# Design review: a nanobody against a Chloracidobacterium glutaredoxin domain-containing protein

Target, a glutaredoxin domain-containing protein from Chloracidobacterium: MLDEAVYIYDDGEREAEVSRLRAFFMGLGADFKVVNVTEDEAARQLVAKWADNASAAFPIVRIGEKIRAVFFNATPDMLAPAYAPGVGAALTGQPVTVYSAGWCPDCRHLESYLDDAGATYDKIDIERIAGAPEQIIEWSGGRRVVPTVKIGAAALLFNPGPQALGRLLGF

Starting nanobody (numbered sequentially along the chain, like the target): EVQLVESGGGLVQPGRSLTLSCAASGSITSFTAMGWYRQAPGKQRELVAGINRTIISYADSVKGRFTISRDNAKNSIYLQMNSLRPEDTALYYCARLTAPFFGNAYWGQGTQVTVSS

Structure prediction before any mutation:
Amino acid sequence: MLDEAVYIYDDGEREAEVSRLRAFFMGLGADFKVVNVTEDEAARQLVAKWADNASAAFPIVRIGEKIRAVFFNATPDMLAPAYAPGVGAALTGQPVTVYSAGWCPDCRHLESYLDDAGATYDKIDIERIAGAPEQIIEWSGGRRVVPTVKIGAAALLFNPGPQALGRLLGF
Amino acid sequence: EVQLVESGGGLVQPGRSLTLSCAASGSITSFTAMGWYRQAPGKQRELVAGINRTIISYADSVKGRFTISRDNAKNSIYLQMNSLRPEDTALYYCARLTAPFFGNAYWGQGTQVTVSS
Repeated sequence: MLDEAVYIYDDGEREAEVSRLRAFFMGLGADFKVVNVTEDEAARQLVAKWADNASAAFPIVRIGEKIRAVFFNATPDMLAPAYAPGVGAALTGQPVTVYSAGWCPDCRHLESYLDDAGATYDKIDIERIAGAPEQIIEWSGGRRVVPTVKIGAAALLFNPGPQALGRLLGF
Repeated sequence: EVQLVESGGGLVQPGRSLTLSCAASGSITSFTAMGWYRQAPGKQRELVAGINRTIISYADSVKGRFTISRDNAKNSIYLQMNSLRPEDTALYYCARLTAPFFGNAYWGQGTQVTVSS
């Protein structure tokens, strides 16, 4: 994650929150960009695919040029567990949905990890639930990625490592 | 132990310039990142400008007017502030920026900048 590109999306109304995110990624030594969506039509269209009401979800943090993760109402505390073990988790207790497929080895590995940790989650089989493949393709910017993990209204993760997911959830 | 001391603040008229300096008591070459914060009365502290090994980042409100720079030989960072506005009035702090999970952000005592007619 540290070597991944970082994008911080905002509409100019979240200056204090964006300042805290800039300081966080600056201190990590990350390469990041702040994108004001009122000045970038492509960015506005992208965030609309993630959030029906983007103004309620800003600031939004995207990890990776190929989108690896998206965090909504993002804070340093929410993001810190993705970058280091032993920090507190901000997403503990959030509902977890795993978009999965029976043919997917990474899905089985992630689900075994969650089961062993005693996690509660809903599973959506993308080959059985109408609209599910289209949804994960839209979120990822065009890739059919399994497993895709949704953590409440707070995060979308595309084939996350089980250890990183565990840290975010507090395992 | 590194201490940070800010200087260069003052009272200036709108449209004028100031240069803030931050001197460190030890070497800053190993610091991942440093920056300038400001805090106006009743406002939260905000990162005005940051510099790490790969990028420089500015708050939108100062972009194009402020320039951060780093002089490792003098163990110092600077903030050149041009076209100052009343809304730039604040206490300005130099800081070492660290990842939150490693603990301490180091702060100076601050230097006051007041932009008024």

All structures were computer models, and every effect on binding was predicted from them rather than measured.

## 1. N to F at position 52

With N to F at binder position 52, in CDR2, the complex was predicted to be looser than with the parent sequence, here the starting nanobody. N52 had rested against target M26 and hydrogen-bonded to its backbone. The mutant could not be placed reliably, but a phenyl ring cannot make that bond and may also have been too bulky.

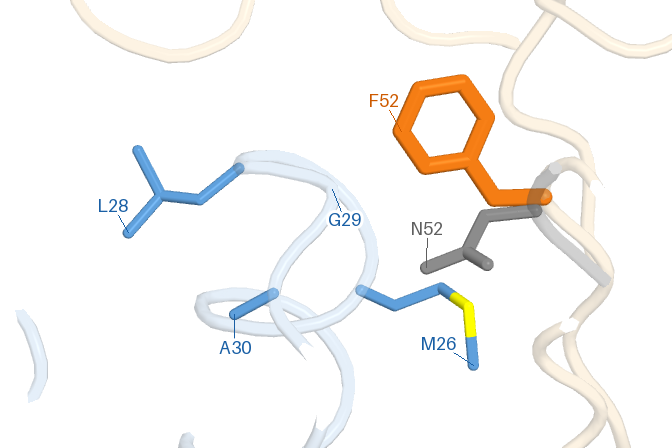
N to F at position 52, overlaid on the parent's pose, with the old side chain gray, the new one orange and target M26, L28, G29 and A30 blue. Throughout, dashed lines are the polar contacts of just the one model drawn; the discussion ignores those that don't recur across predictions.

## 2. F to L at position 101

The binder bearing F to L at position 101, in CDR3, underperformed the parent sequence in the predictions. F101 had leaned on V87 in a target loop, whereas the mutant had no dependable pose. Leucine is also hydrophobic, so the size or flat face of the ring may have mattered.

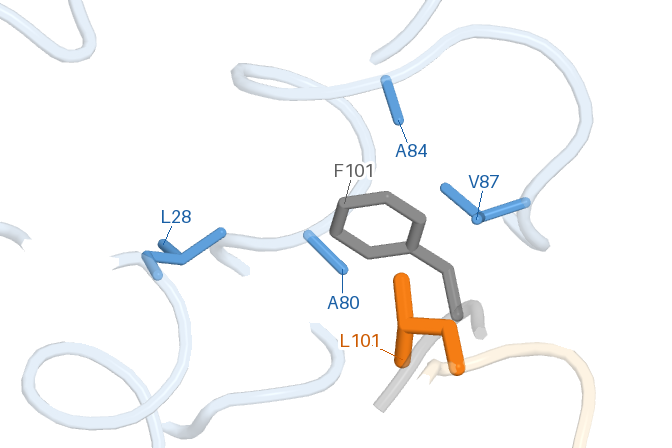
F to L at position 101, overlaid on the parent's pose, with target L28, A80, A84 and V87.

## 3. I to L at position 55

Changing I to L at position 55, in CDR2, was expected to leave the binder about as able to bind as the parent sequence. Both isomers lay against target M26 and F32, suggesting that this patch tolerated either branching pattern. Elsewhere, binder A99 reached target F24 and binder F101 reached target A80, without evident benefit. The change was not kept.

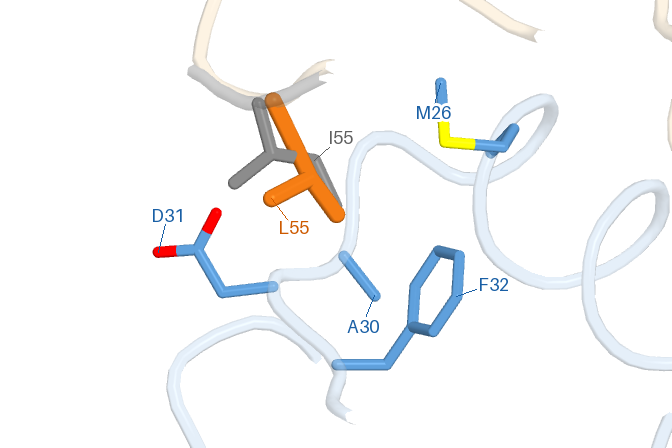
I to L at position 55, with target M26, A30, D31 and F32.

## 4. I to R at position 55 and F to L at position 101

This mutant combined I to R at position 55 with F to L at position 101, and its predicted affinity fell relative to the parent sequence. Binder I55 had covered target M26 and F32, and binder F101 had met target V87. The new contacts were uncertain. Since leucine at 101 had already fared worse alone, the arginine's own effect could not be judged.

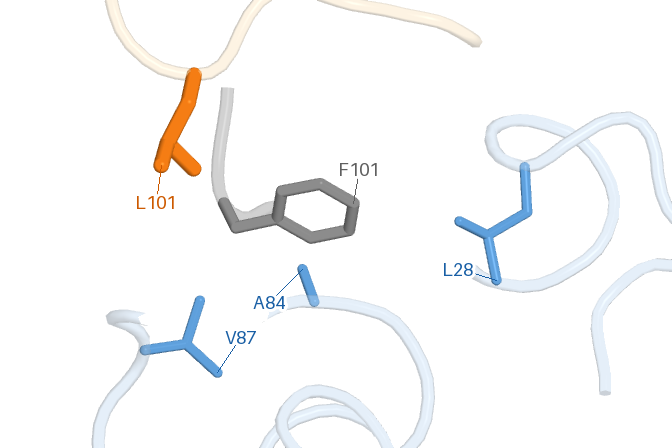
F to L at position 101, overlaid on the parent's pose, with target L28, A84 and V87.

## 5. T to P at position 32 and N to D at position 52

With T to P at position 32 and N to D at position 52, affinity was estimated to be lower than that of the parent sequence. Binder T32, in CDR1, had made no consistent target contact, while N52 had bonded to the backbone of target M26. No trustworthy pose emerged. Aspartate lacks asparagine's hydrogen-bond donor and proline restricts a loop, so either change could have been responsible.

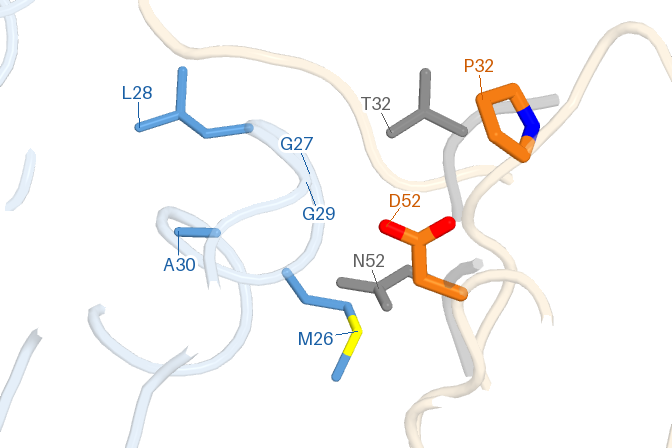
N to D at position 52 and T to P at position 32, overlaid on the parent's pose, with target M26 through A30.

## 6. T to R at position 98

T to R at position 98, in CDR3, was a predicted regression from the parent sequence. T98 had only grazed target G27, and the mutant's placement was unresolved. A long, charged side chain may have been hard to accommodate so near the target helix, though the contacts did not establish this.

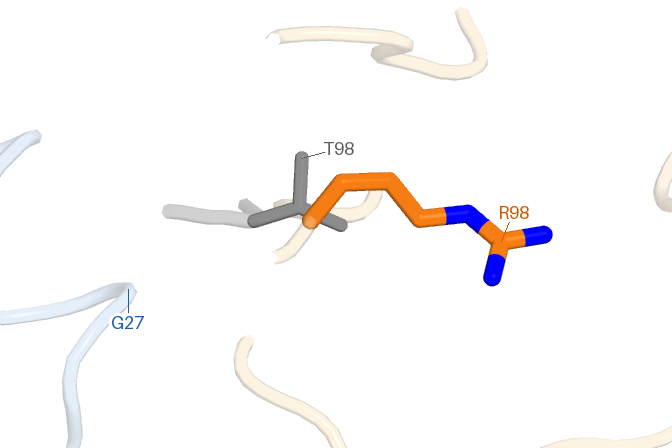
T to R at position 98, overlaid on the parent's pose, with target G27.

## 7. S to D at position 57

The complex with S to D at position 57, in CDR2, was predicted to be tighter than with the parent sequence. S57 had hydrogen-bonded to target R22 and touched target F32. D57 formed a salt bridge with R22 and lay against target M26 as well as F32. Pairing the arginine with an opposite charge probably supplied the gain. This mutant became the parent sequence.

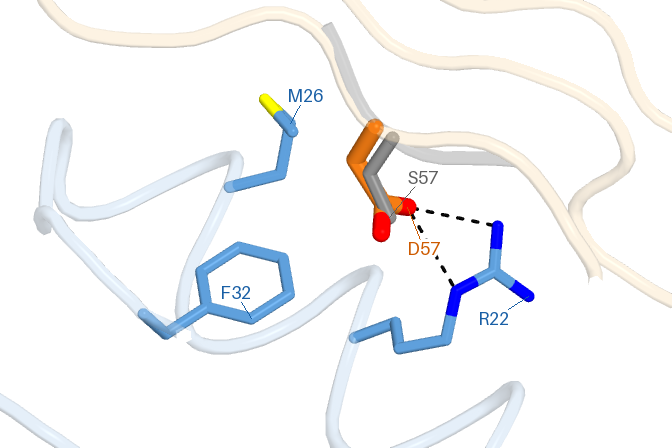
S to D at position 57, with target R22, M26 and F32.

## 8. N to F at position 52, with D57 present

On the new background, the binder bearing N to F at position 52 was computed to underperform the parent sequence by a wide margin. Here N52 had hydrogen-bonded to the backbone of target M26 and A30 while nestling against M26 and G29. Phenylalanine again gave no credible arrangement, consistent with a site suited to a compact polar group.

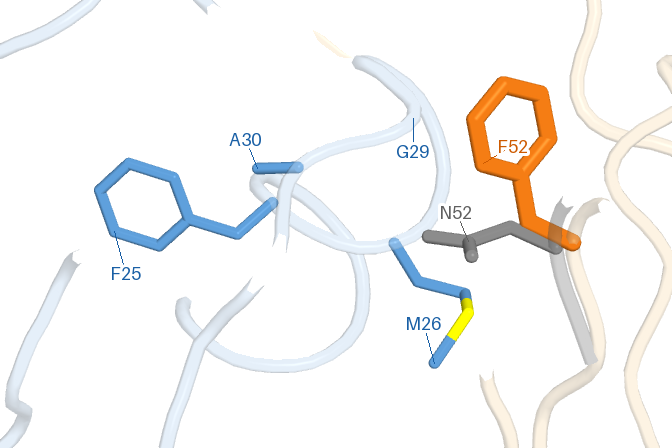
N to F at position 52, overlaid on the parent's pose, with target F25, M26, G29 and A30.

## 9. A to V at position 33 and A to L at position 59

Together, A to V at position 33 and A to L at position 59 were expected to leave the binder far less able to bind than the parent sequence. Binder A33 had sat against target M26, and binder A59 had just brushed target R22. The mutant could not be positioned with confidence. Both changes added bulk, so crowding was plausible at either site.

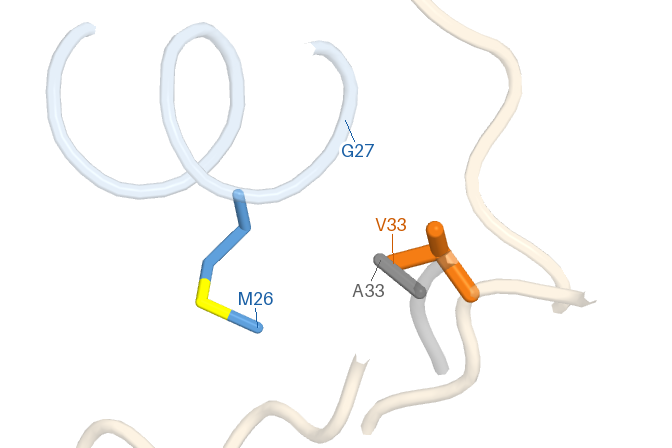
A to V at position 33, with target M26 and G27.

## 10. L to I at position 97

The next change was L to I at position 97, in CDR3, which raised the modelled affinity relative to the parent sequence. L97 had contacted target M26, and I97 kept that contact while adding target A23. Moving the branch closer to the backbone apparently gave a better fit to this nonpolar face of the helix. I97 was carried forward alongside D57.

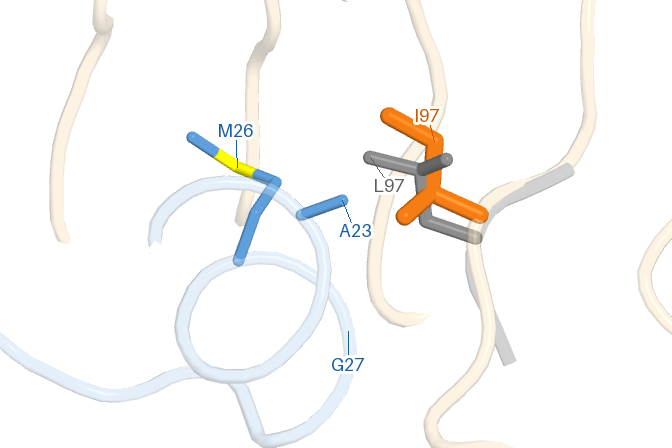
L to I at position 97, with target A23, M26 and G27.

## 11. D to Q at position 57

With D to Q at position 57, affinity was estimated to be far lower than that of the parent sequence. D57 had paired with target R22 and pressed against target M26 and F32, while the mutant yielded no reliable pose. Glutamine is longer and neutral. Its result, with the earlier one for serine, suggested that hydrogen bonding alone could not replace a short acidic side chain.

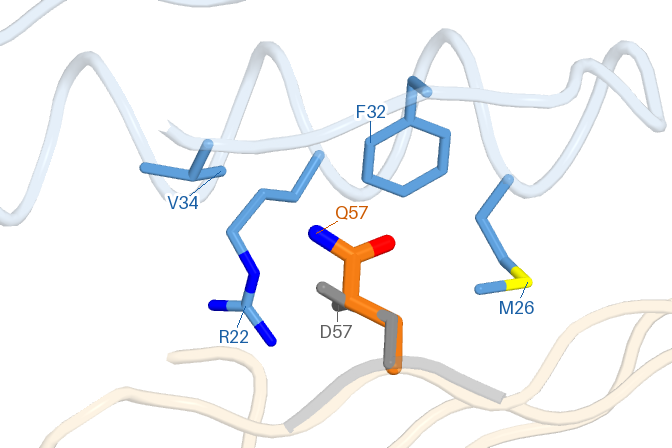
D to Q at position 57, overlaid on the parent's pose, with target R22, M26, F32 and V34.

## 12. I to Y at position 55

I to Y at position 55 was computed to be a step back from the parent sequence. Tyrosine kept isoleucine's contacts with target M26, D31 and F32 and added a hydrogen bond to the F32 backbone. However, binder T54 lost its bond to the backbone of target G29 and its contact with D31. The new bond may not have repaid the cost of accommodating a polar hydroxyl.

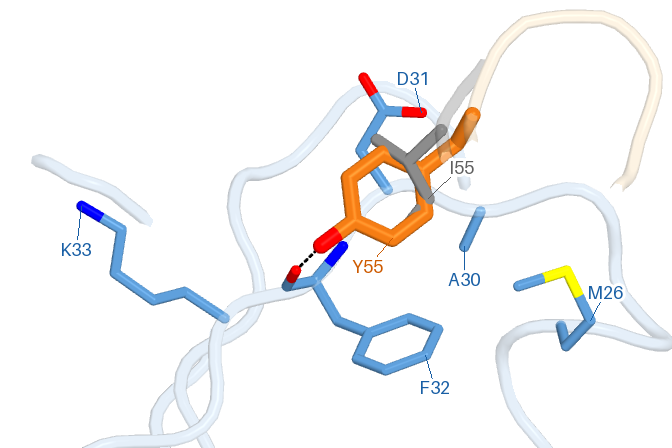
I to Y at position 55, with target M26, A30, D31, F32 and K33.

## 13. Y to D at position 58

The complex with Y to D at position 58, in CDR2, was predicted to be much looser than with the parent sequence. Both residues made only glancing contact with target R22, so the contacts did not explain the loss. The tyrosine may have supported the binder's own structure beside D57.

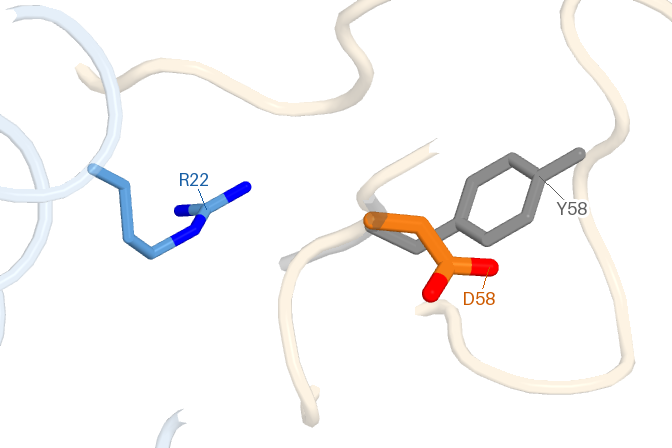
Y to D at position 58, with target R22.

## 14. N to R at position 52

The binder bearing N to R at position 52 fell far short of the parent sequence in the predictions. N52 had tucked against target M26 and G29, bonding to the backbone of M26 and A30, and the mutant's binding mode was unclear. Arginine can donate hydrogen bonds too, but was probably too long for so close an approach.

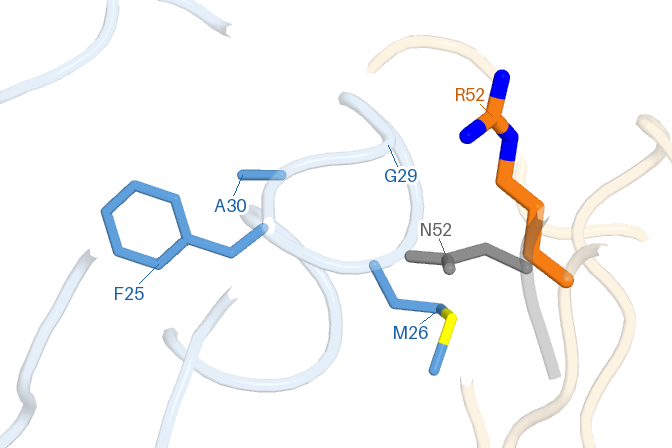
N to R at position 52, with target F25, M26, G29 and A30.

## 15. N to S at position 52

Changing N to S at position 52 was expected to leave the binder much less able to bind than the parent sequence. Serine only skimmed target M26, without asparagine's bonds to the target backbone. Binder Y58 gained a backbone hydrogen bond and binder D60 a salt bridge, both with target R22. Meanwhile, binder L47 lost its backbone bond to R22, and binder T54 left target D31. Being small and polar was apparently insufficient without asparagine's reach.

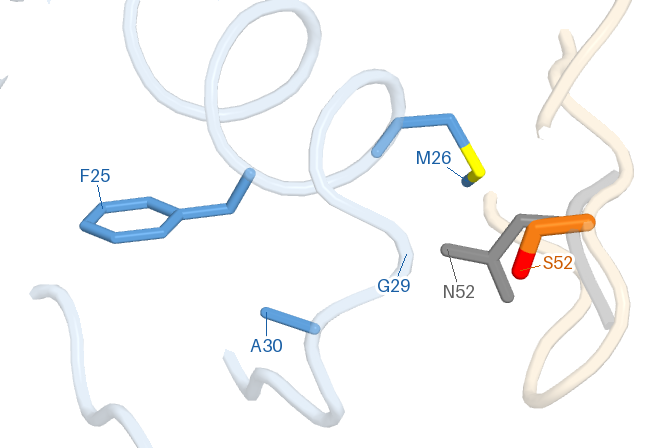
N to S at position 52, with target F25, M26, G29 and A30.

## 16. A to W at position 59

This mutant carried A to W at position 59, in CDR2, which lowered predicted affinity relative to the parent sequence. Alanine had scarcely met target R22, whereas tryptophan lay against target E15 and S19, and binder D60 gained a salt bridge with R22. Yet binder L47 lost its backbone hydrogen bonds to S19 and R22, and binder D57 lost contact with target M26. The large ring seemed to gain its contacts by displacing more useful ones.

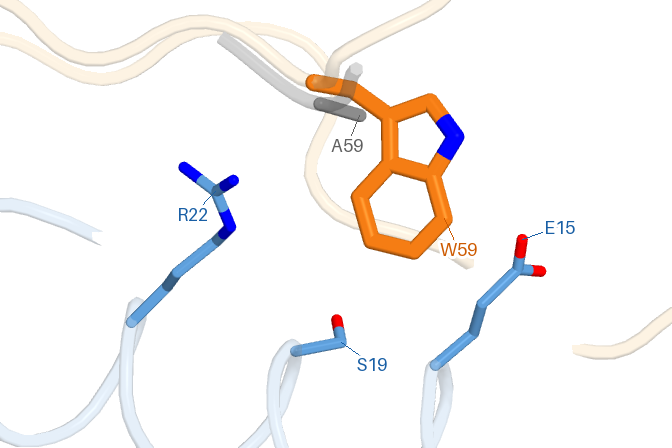
A to W at position 59, with target E15, S19 and R22.

## 17. I to F at position 55 and F to V at position 102

I to F at position 55 with F to V at position 102 was a predicted improvement on the parent sequence, and both changes were kept. F55 retained the contacts with target M26, D31 and F32. Binder F102 had rested on target L28 and A84, while V102 only brushed target G27 and L28, and neighbouring binder F101 gained target Y83.

The smaller valine may have made room for F101, or F55 may have fitted its patch better, but neither change was tested alone. Binder T54 lost the same contacts as with tyrosine at 55, so that loss by itself was unlikely to explain the tyrosine result.

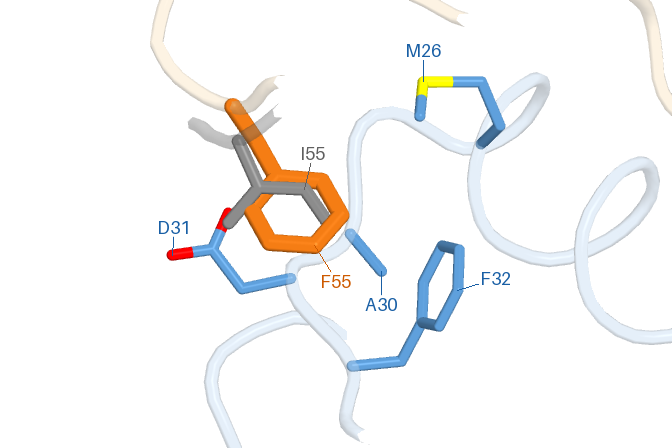
I to F at position 55, with target M26, A30, D31 and F32.

## The resulting design and what the predictions favored

The best design overall was mutant 17: EVQLVESGGGLVQPGRSLTLSCAASGSITSFTAMGWYRQAPGKQRELVAGINRTFIDYADSVKGRFTISRDNAKNSIYLQMNSLRPEDTALYYCARITAPFVGNAYWGQGTQVTVSS

It carried I to F at position 55, S to D at position 57, L to I at position 97 and F to V at position 102. It was predicted to bind far better than the starting nanobody, and its interface was modelled with confidence.

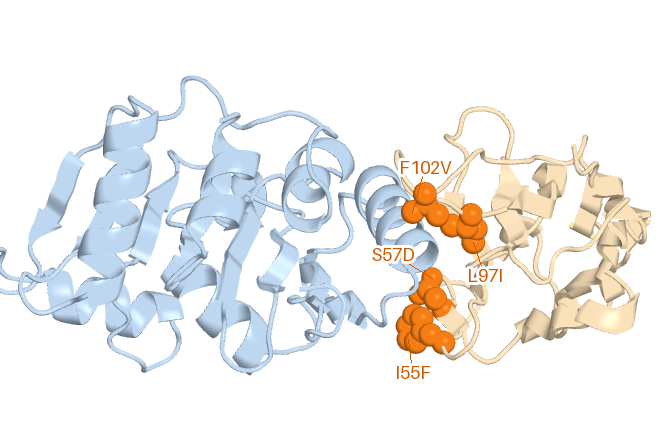
The whole final complex, with the target pale blue, the binder pale orange and the side chains that differ from the start as orange spheres.

The predictions favored a binder that surrounded target M26, as A33, N52, F55, D57 and I97 did. The clearest preferences were for aspartate at 57, whose charge complemented target R22, and isoleucine at 97, which reached target A23. At 52, asparagine fared better than phenylalanine, arginine or serine. That pointed to a compact amide, although its earlier hydrogen bonds to the target backbone were not seen in the final model. Position 55 suited a nonpolar side chain: isoleucine, leucine or, at least alongside V102, phenylalanine.

In CDR3, the predictions favored hydrophobic cover of the patch around target F24, supplied by binder A99, P100 and F101. Phenylalanine was preferred to leucine at 101, where it finally spanned target F24, L28, A80, Y83, A84 and V87. The framework also took part, with binder Q44 hydrogen-bonding to target R20 and binder L47 making backbone bonds to target S19 and R22, though neither position was varied.

The predictions argued against replacing N52, neutralizing D57, or introducing tyrosine at 55, aspartate at 58, arginine at 98 or a bulky residue at 59. Enlarging binder A33 was suspect too, but was tried only in combination. Extra contacts did not guarantee a gain, and the favored designs preserved the binder's close fit around target R22 and M26.